# Fitting a nanobody to a YceI family protein

How do you grip a surface where greasy side chains lie among charged ones? Covering the hydrocarbon is favorable, but it can strip water from neighboring charges, which then need new partners. That is the problem posed by this site, made largely of β-strands, on a YceI family protein from Amycolatopsis.

Here is the target: MIEIPPPGEYRLDPARCRIGVSGTHLFGVSTVDGTFPVAGGRIVVADPVTASVVTAEVDATGLTTGERLRDTELQSRRFLHGREHPLITFTDGHPVPDGPRWLLDGVVTVRGTAGRVRCAIDAVTLSADGFTARAATVVDRFAFGLTYGKRLGGREFTLTLDVTAVRR

Here is the starting nanobody: QVQLVESGGGLVQAGGSLRLSCGASGTGVRIGGAGWYRQASGKQRELVASIDSDGNTGYADSVKGRFTISRDNAKNTVYLQMNSLKPEDTAVYYCKANVRSRGFLLPYWGQGTQVTVSS

This is the structural model for those sequences.
Amino acid sequence: MIEIPPPGEYRLDPARCRIGVSGTHLFGVSTVDGTFPVAGGRIVVADPVTASVVTAEVDATGLTTGERLRDTELQSRRFLHGREHPLITFTDGHPVPDGPRWLLDGVVTVRGTAGRVRCAIDAVTLSADGFTARAATVVDRFAFGLTYGKRLGGREFTLTLDVTAVRR
Amino acid sequence: QVQLVESGGGLVQAGGSLRLSCGASGTGVRIGGAGWYRQASGKQRELVASIDSDGNTGYADSVKGRFTISRDNAKNTVYLQMNSLKPEDTAVYYCKANVRSRGFLLPYWGQGTQVTVSS
């Protein structure tokens, strides 16, 4: 169910946002699951809704998969290089209608490399002070130059986005 | 509009075989990584077999040696060959696949197909 929020400016509430990342381990059906914290974001809902603008910031240094050695490797220079690239950014975000559903297109920058991304919006639920949204996409890590690390899983990672936006 | 469609489920006696298919619809689409999940009544959905875009496969211990996942990239189809079926394999089987369309990669689920294994 996708409810259209009223026009206005909304801010992401980092404490109520969660970005899940999931990939398959090379030697079986085990999944590698992790989360990124959201550092912030802004959603300006327009009329028409297709003129809306979305930006977001994700704390790359906060990625955790529940295993210390893997998390250390993910922060290395060959991967996220979080010391030098602490933010993953989403810019030029805009909704795109697709028949009965909605997509969110924009540009993600990971480790200094920008790439176009499209998310499928699965749900938008209005609340008294804003809205919540759920979306999903798949990232091909090779598109961002992240080609090293067989132990870190496969090439394709599913991102699930559970965000809360509060009206300003 | 991309859709994943499963087929091949049904009722089969223990010891029998079924072959599930999962096809991606749409022009110019390409399946990336994919997997078969199952959900028995009252249980959580579990991944039973996976295949990546390079063809590397993985299996849950409960199906290893009996199930084989495969892909046909020309047909945009992923298969699950299920042999030596047991009543414990009874579940709804779901295909999940990443599908590239118009330069973008998105995750999709099929609607599910029922597999029932009678004793």

Numbering runs sequentially along each chain, without an antibody scheme. Every structure and change in binding we discuss is predicted; none is measured. Each round makes substitutions in the parent, the best design so far.

## Round 1: N98V, Y108G

We begin in the binder's CDR3 loop with N98V and Y108G, and the design ranks worse. Asn98 rests against target Val138 and hydrogen-bonds to target Glu156. Valine touches both but cannot make that bond, and binder Gly33 also loses its backbone bond to Glu156. Gly108 gives up a faint contact with target Arg101. Leaving the carboxylate short of partners is a plausible cost.

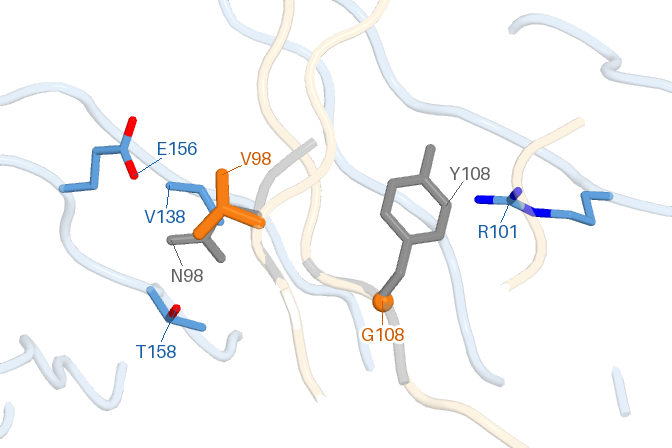
N98V and Y108G near target Arg101, Val138 and Glu156, with old side chains gray, new ones orange and target residues blue. In every panel, a dashed line is a polar contact in that particular model; the text counts only contacts that most of the models share.

## Round 2: G33D, L105I

With G33D in CDR1 and L105I in CDR3, the design ranks better. Ile105 keeps leucine's backbone pairing and side-chain contact with target Val138, drops its contact with target Glu156, and adds a backbone hydrogen bond to target Thr137. Its β-branched shape may suit an extended backbone. Asp33 retains the backbone bond to Glu156 and leans against it, despite their like charges. We cannot divide the credit, and both substitutions enter the parent.

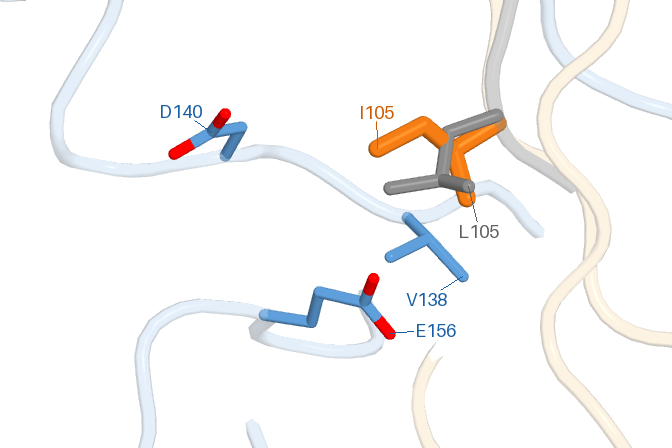
L105I beside target Val138, Asp140 and Glu156.

## Round 3: Y59V, F104V

Y59V in CDR2 with F104V in CDR3 ranks worse. Phe104 lies along target Arg116, Val117 and Arg118, whereas the smaller valine meets Arg118 and Cys119. The binder shifts, gaining bonds to target Arg155 but losing the salt bridge from its Arg100 to target Asp140 and the bond from its Ile105 to Thr137. Position 59 only grazes target Val29 either way, so I suspect the missing ring at 104.

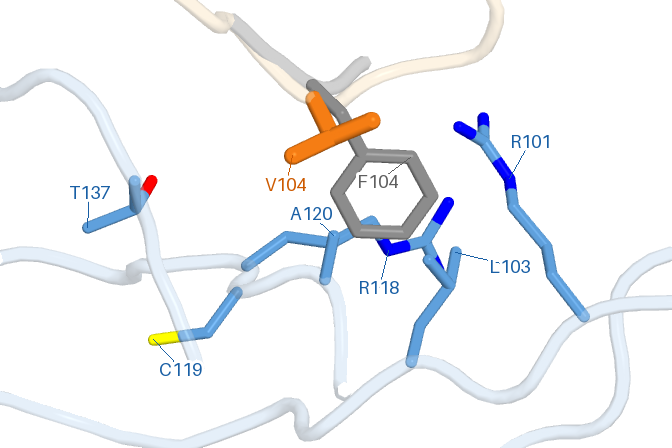
F104V, with the old binder laid onto the new pose, near target Arg118 and Cys119.

## Round 4: D33G, I51L, Y108W

Together, D33G, I51L and Y108W rank far worse. The parent's Tyr108 hydrogen-bonds to target Arg101, while tryptophan merely rests against it. Gly33 keeps the backbone bond to target Glu156 but loses aspartate's side-chain contact, and position 51 in CDR2 has no lasting contact before or after. Removing the like-charge pairing does not rescue this combination.

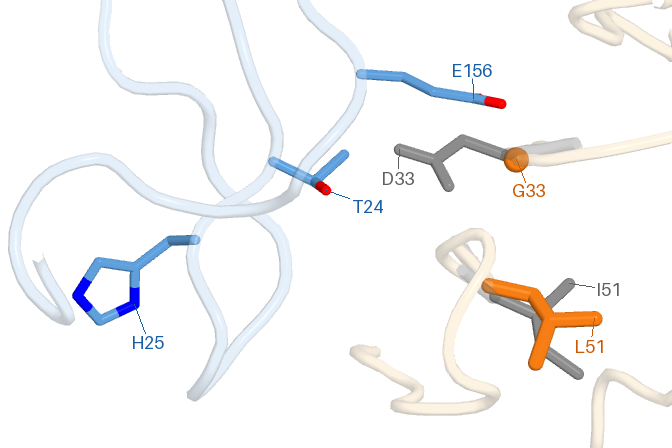
D33G and I51L with target Thr24, His25 and Glu156.

## Round 5: Y59L, F104W, Y108H

Next come Y59L, F104W and Y108H, which rank worse. Trp104 covers the same target stretch as phenylalanine, and Leu59 remains marginal. His108, however, loses hold of target Arg101. Binder Ile105 also loses its bond to Thr137, and binder Leu106 leaves Arg118, suggesting a less well seated loop.

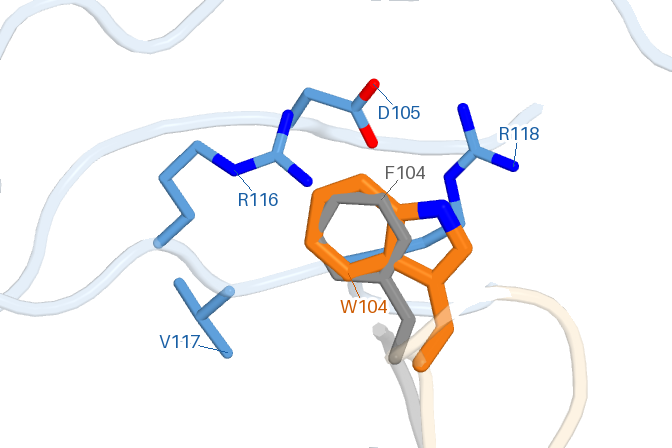
F104W against target Arg116, Val117 and Arg118.

## Round 6: L106Y, P107R

The CDR3 pair L106Y and P107R ranks far worse. Leu106 nestles among target Arg118, Cys119 and Thr137, and Pro107 covers target Ala136 through Val138. Tyrosine only brushes Arg118, while arginine bonds to target Thr158. The binder moves, and despite new polar contacts, its Ile105 loses its backbone bonds to the strand. Compact nonpolar side chains here probably hold the loop in register.

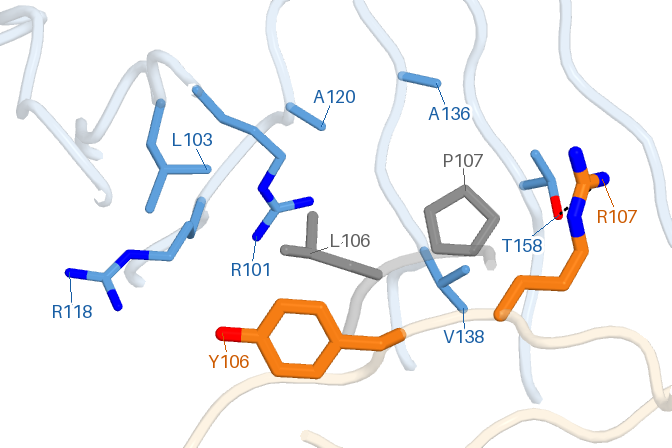
L106Y and P107R among target Arg118, Ala136, Val138 and Thr158.

## Round 7: N98Y, F104I

N98Y with F104I ranks far worse. The complex cannot be modelled reliably, so we have no new contacts to read. Tyrosine may be too bulky where Asn98 meets target Val138 and Glu156, and isoleucine removes the ring at 104, but these explanations are conjecture.

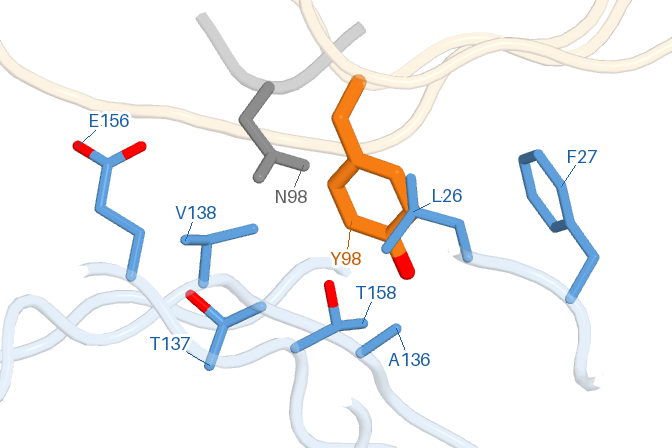
N98Y with target Val138, Glu156 and Thr158.

## Round 8: D33P, S101R, I105L

Combining D33P, S101R and I105L ranks far worse, again without a trustworthy arrangement of the two proteins. Proline lacks an amide hydrogen, so it could break the backbone bond from binder position 33 to target Glu156. Ser101 has no stable contact to lose, and Leu105 restores the starting residue. None can be blamed alone.

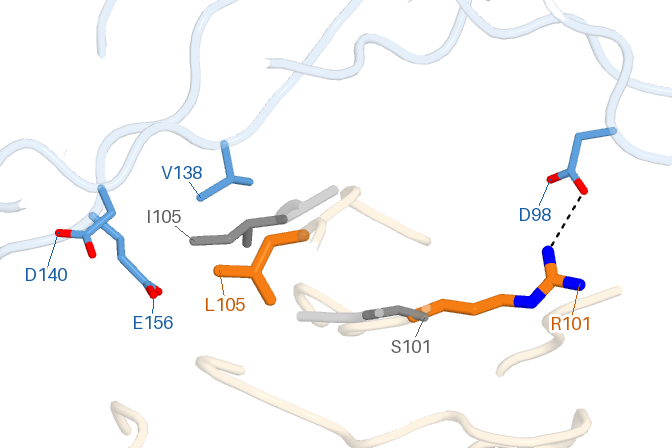
I105L and S101R with target Asp98, Val138, Asp140 and Glu156.

## Round 9: N98T, R102W

After N98T and R102W, the design ranks far worse. Yet Thr98 preserves the contact with target Val138 and the bond to target Glu156, and CDR3 position 102 stays clear of the target. Binder Leu106 does lose contact with Thr137, but the contacts do not explain so large a fall.

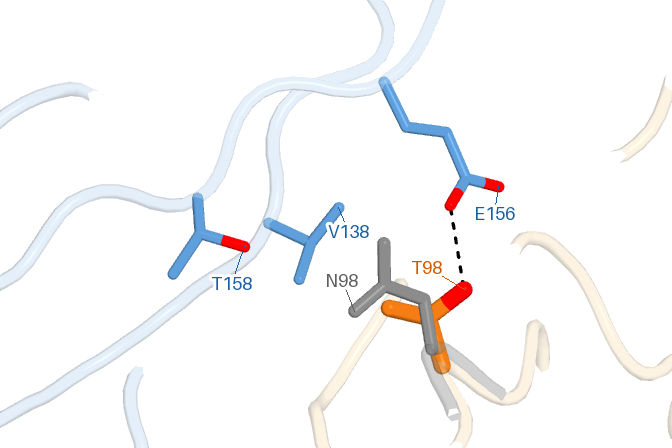
N98T beside target Val138, Glu156 and Thr158.

## Round 10: G58T, R102K, F104R

G58T, R102K and F104R rank far worse. Thr58 in CDR2 gains contact with target His25 and Ser30, and Lys102 skims target Arg118. Arg104 forms a salt bridge with target Asp98, but abandons target Arg116 and Val117 and approaches the positive Arg101 and Arg118. Repulsion and lost packing may outweigh the bridge.

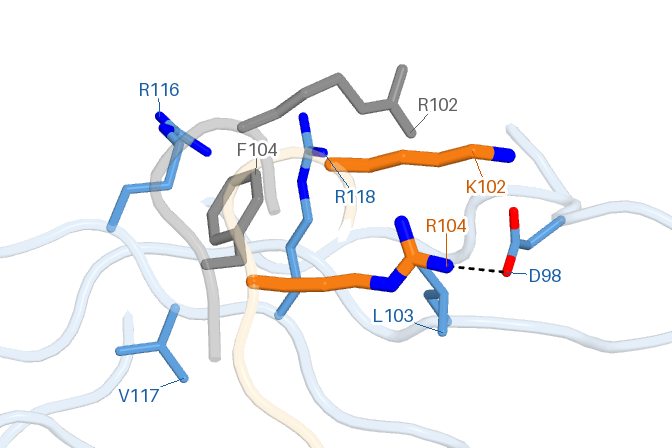
F104R and R102K near target Asp98, Leu103 and Arg118.

## Round 11: G32N, I105F

The design carrying G32N and I105F ranks far worse. Asn32 in CDR1 gains a hydrogen bond to target Glu156. Phe105 still pairs with target Val138 but loses the Thr137 bond. Meanwhile binder Arg100 loses its salt bridge, and binder Phe104 slips off Arg116 and Val117. The larger side chain at 105 may displace its neighbors.

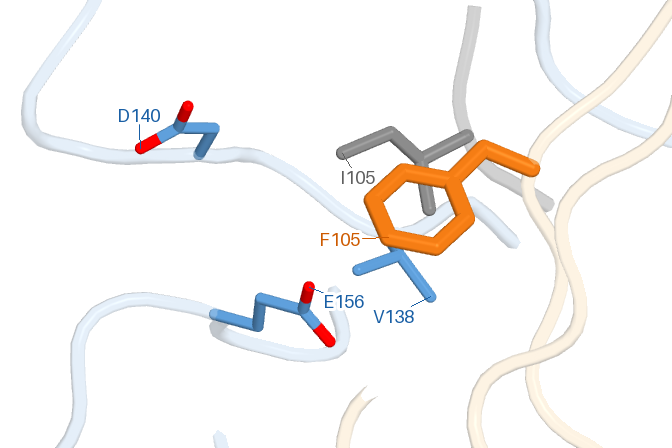
I105F beside target Val138, Asp140 and Glu156.

## Round 12: G28N, R100Y, R102N

Now take G28N, R100Y and R102N, which rank better. Binder position 100 trades its salt bridge with target Asp140 for a tyrosine that lies against target Glu156 and hydrogen-bonds to it. Binder Ser53 also bonds to Glu156, and binder Ile105 now reaches Asp140. Asn28 makes no steady contact, and Asn102 just grazes target Arg116. Surrounding the glutamate with neutral donors may be the gain, though no substitution is isolated. All three enter the parent.

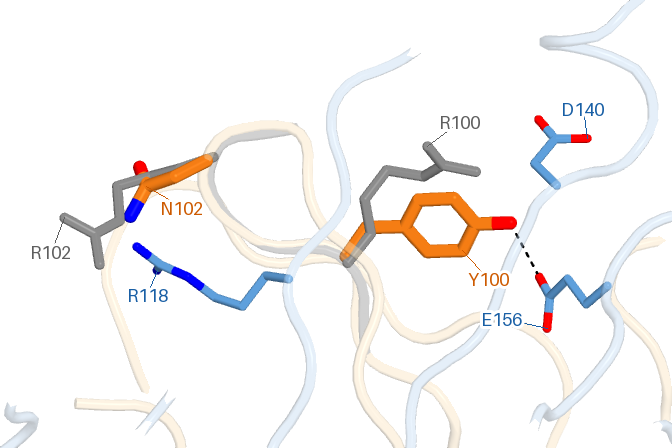
R100Y and R102N with target Arg118, Asp140 and Glu156.

## Round 13: G58T, F104M, Y108E

Against this parent, G58T, F104M and Y108E rank worse. Met104 keeps phenylalanine's partners, and Glu108 turns the hydrogen bond with target Arg101 into a salt bridge. But as Thr58 brushes target His25, two parental contacts disappear: binder Asp33 with target Thr24, and framework Leu47 with His25. A side chain at 58 may disturb the fit against this target loop.

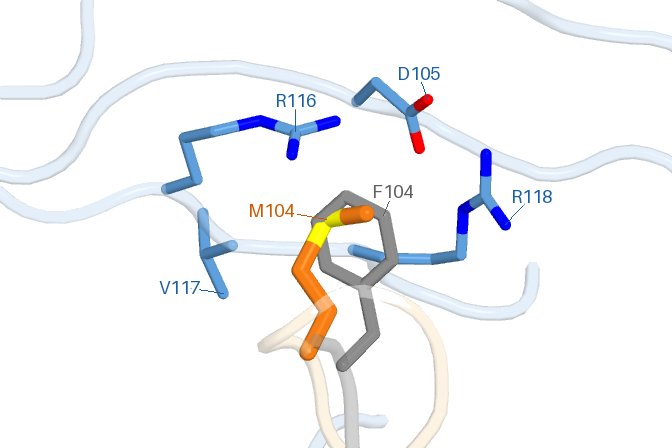
F104M against target Arg116, Val117 and Arg118.

## Round 14: G58E, I105A

G58E plus I105A ranks far worse. Ala105 keeps the pairing with target Val138 but loses the Thr137 bond and the Asp140 contact. Glu58 settles against target His25, while binder Leu47 and Ser50 lose their hold on it, and binder Ser53 releases Glu156. Both parts of the interface appear to suffer.

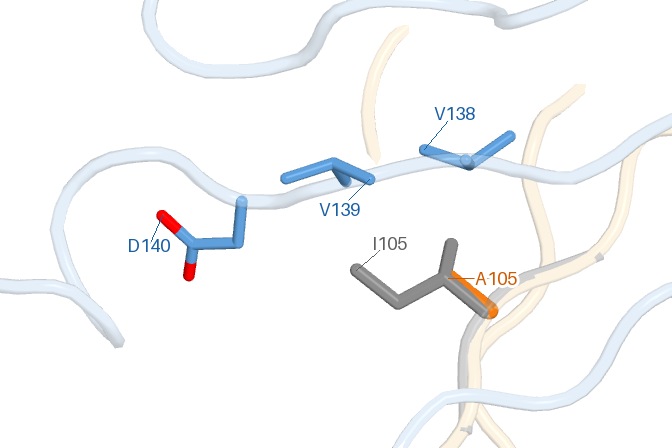
I105A beside target Val138, Val139 and Asp140.

## Round 15: G58N, N98A, F104W

With G58N, N98A and F104W, the result ranks far worse. Ala98 still touches target Val138 but cannot bond to Glu156, while Trp104 keeps the ring's existing partners. Asn58 meets target Ser30, and the contacts of binder Asp33 and Leu47 with Thr24 and His25 vanish again. The lost hydrogen bonds probably contribute.

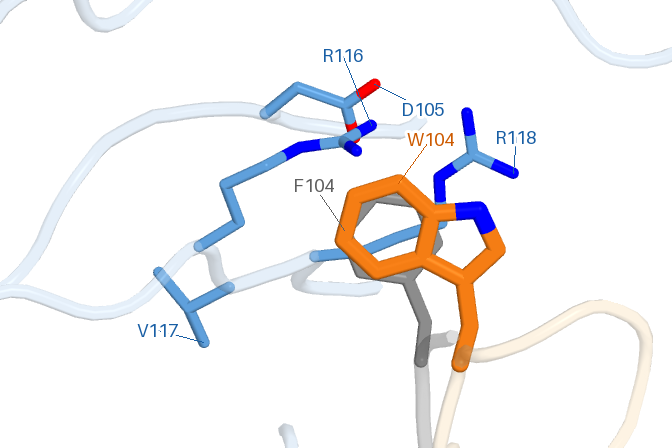
F104W with target Asp105, Arg116, Val117 and Arg118.

## Round 16: T57G, I105S

T57G in CDR2 with I105S ranks worse. Like alanine, Ser105 holds target Val138 but gives up Thr137 and Asp140. Position 57 exchanges a light touch on target Leu26 for one on His25. The binder shifts, and its Asp33 and Leu47 lose Thr24 and His25. A small residue at 105 may anchor the loop less well.

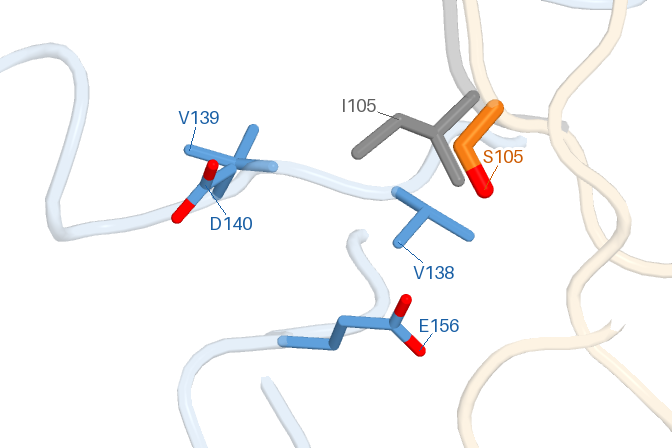
I105S near target Val138, Asp140 and Glu156.

## What this target wants

The best design comes from round 12. It carries G28N, G33D, R100Y, R102N and L105I, ranks far better than the start, and has a confidently predicted interface.

Here is its sequence: QVQLVESGGGLVQAGGSLRLSCGASGTNVRIGDAGWYRQASGKQRELVASIDSDGNTGYADSVKGRFTISRDNAKNTVYLQMNSLKPEDTAVYYCKANVYSNGFILPYWGQGTQVTVSS

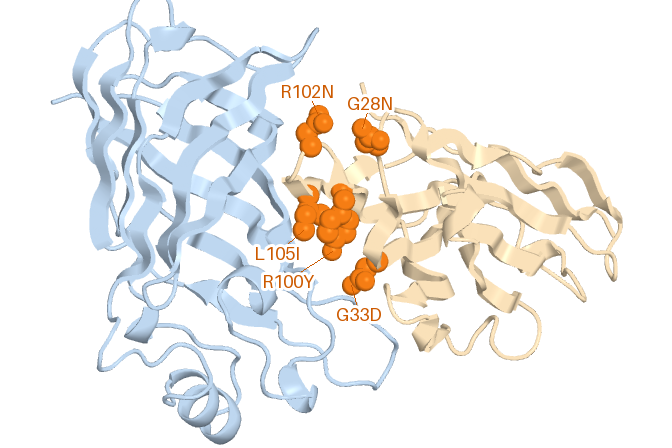
The whole final complex, with the target pale blue, the binder pale orange and side chains that differ from the start as orange spheres.

The predictions favor a CDR3 that pairs its backbone with target Val138 and lays nonpolar side chains across the strands: phenylalanine at 104, isoleucine at 105, leucine at 106 and proline at 107. They also favor neutral hydrogen-bonding partners for the target's charges, with binder Ser53, Asn98 and Tyr100 around Glu156, and binder Tyr108 at Arg101. Binder Asp33, Leu47, Ser50 and Ala60 hold the target loop from Thr24 to Phe27, with glycine retained at binder position 58.

Because substitutions always come in groups here, the warnings are inferences. The predictions disfavor positive charge at binder position 104, smaller or aromatic residues at 105, bulky polar replacements at 106 and 107, a side chain at 58, and replacing Asn98. An added salt bridge or hydrogen bond does not appear to pay when it costs the surrounding fit.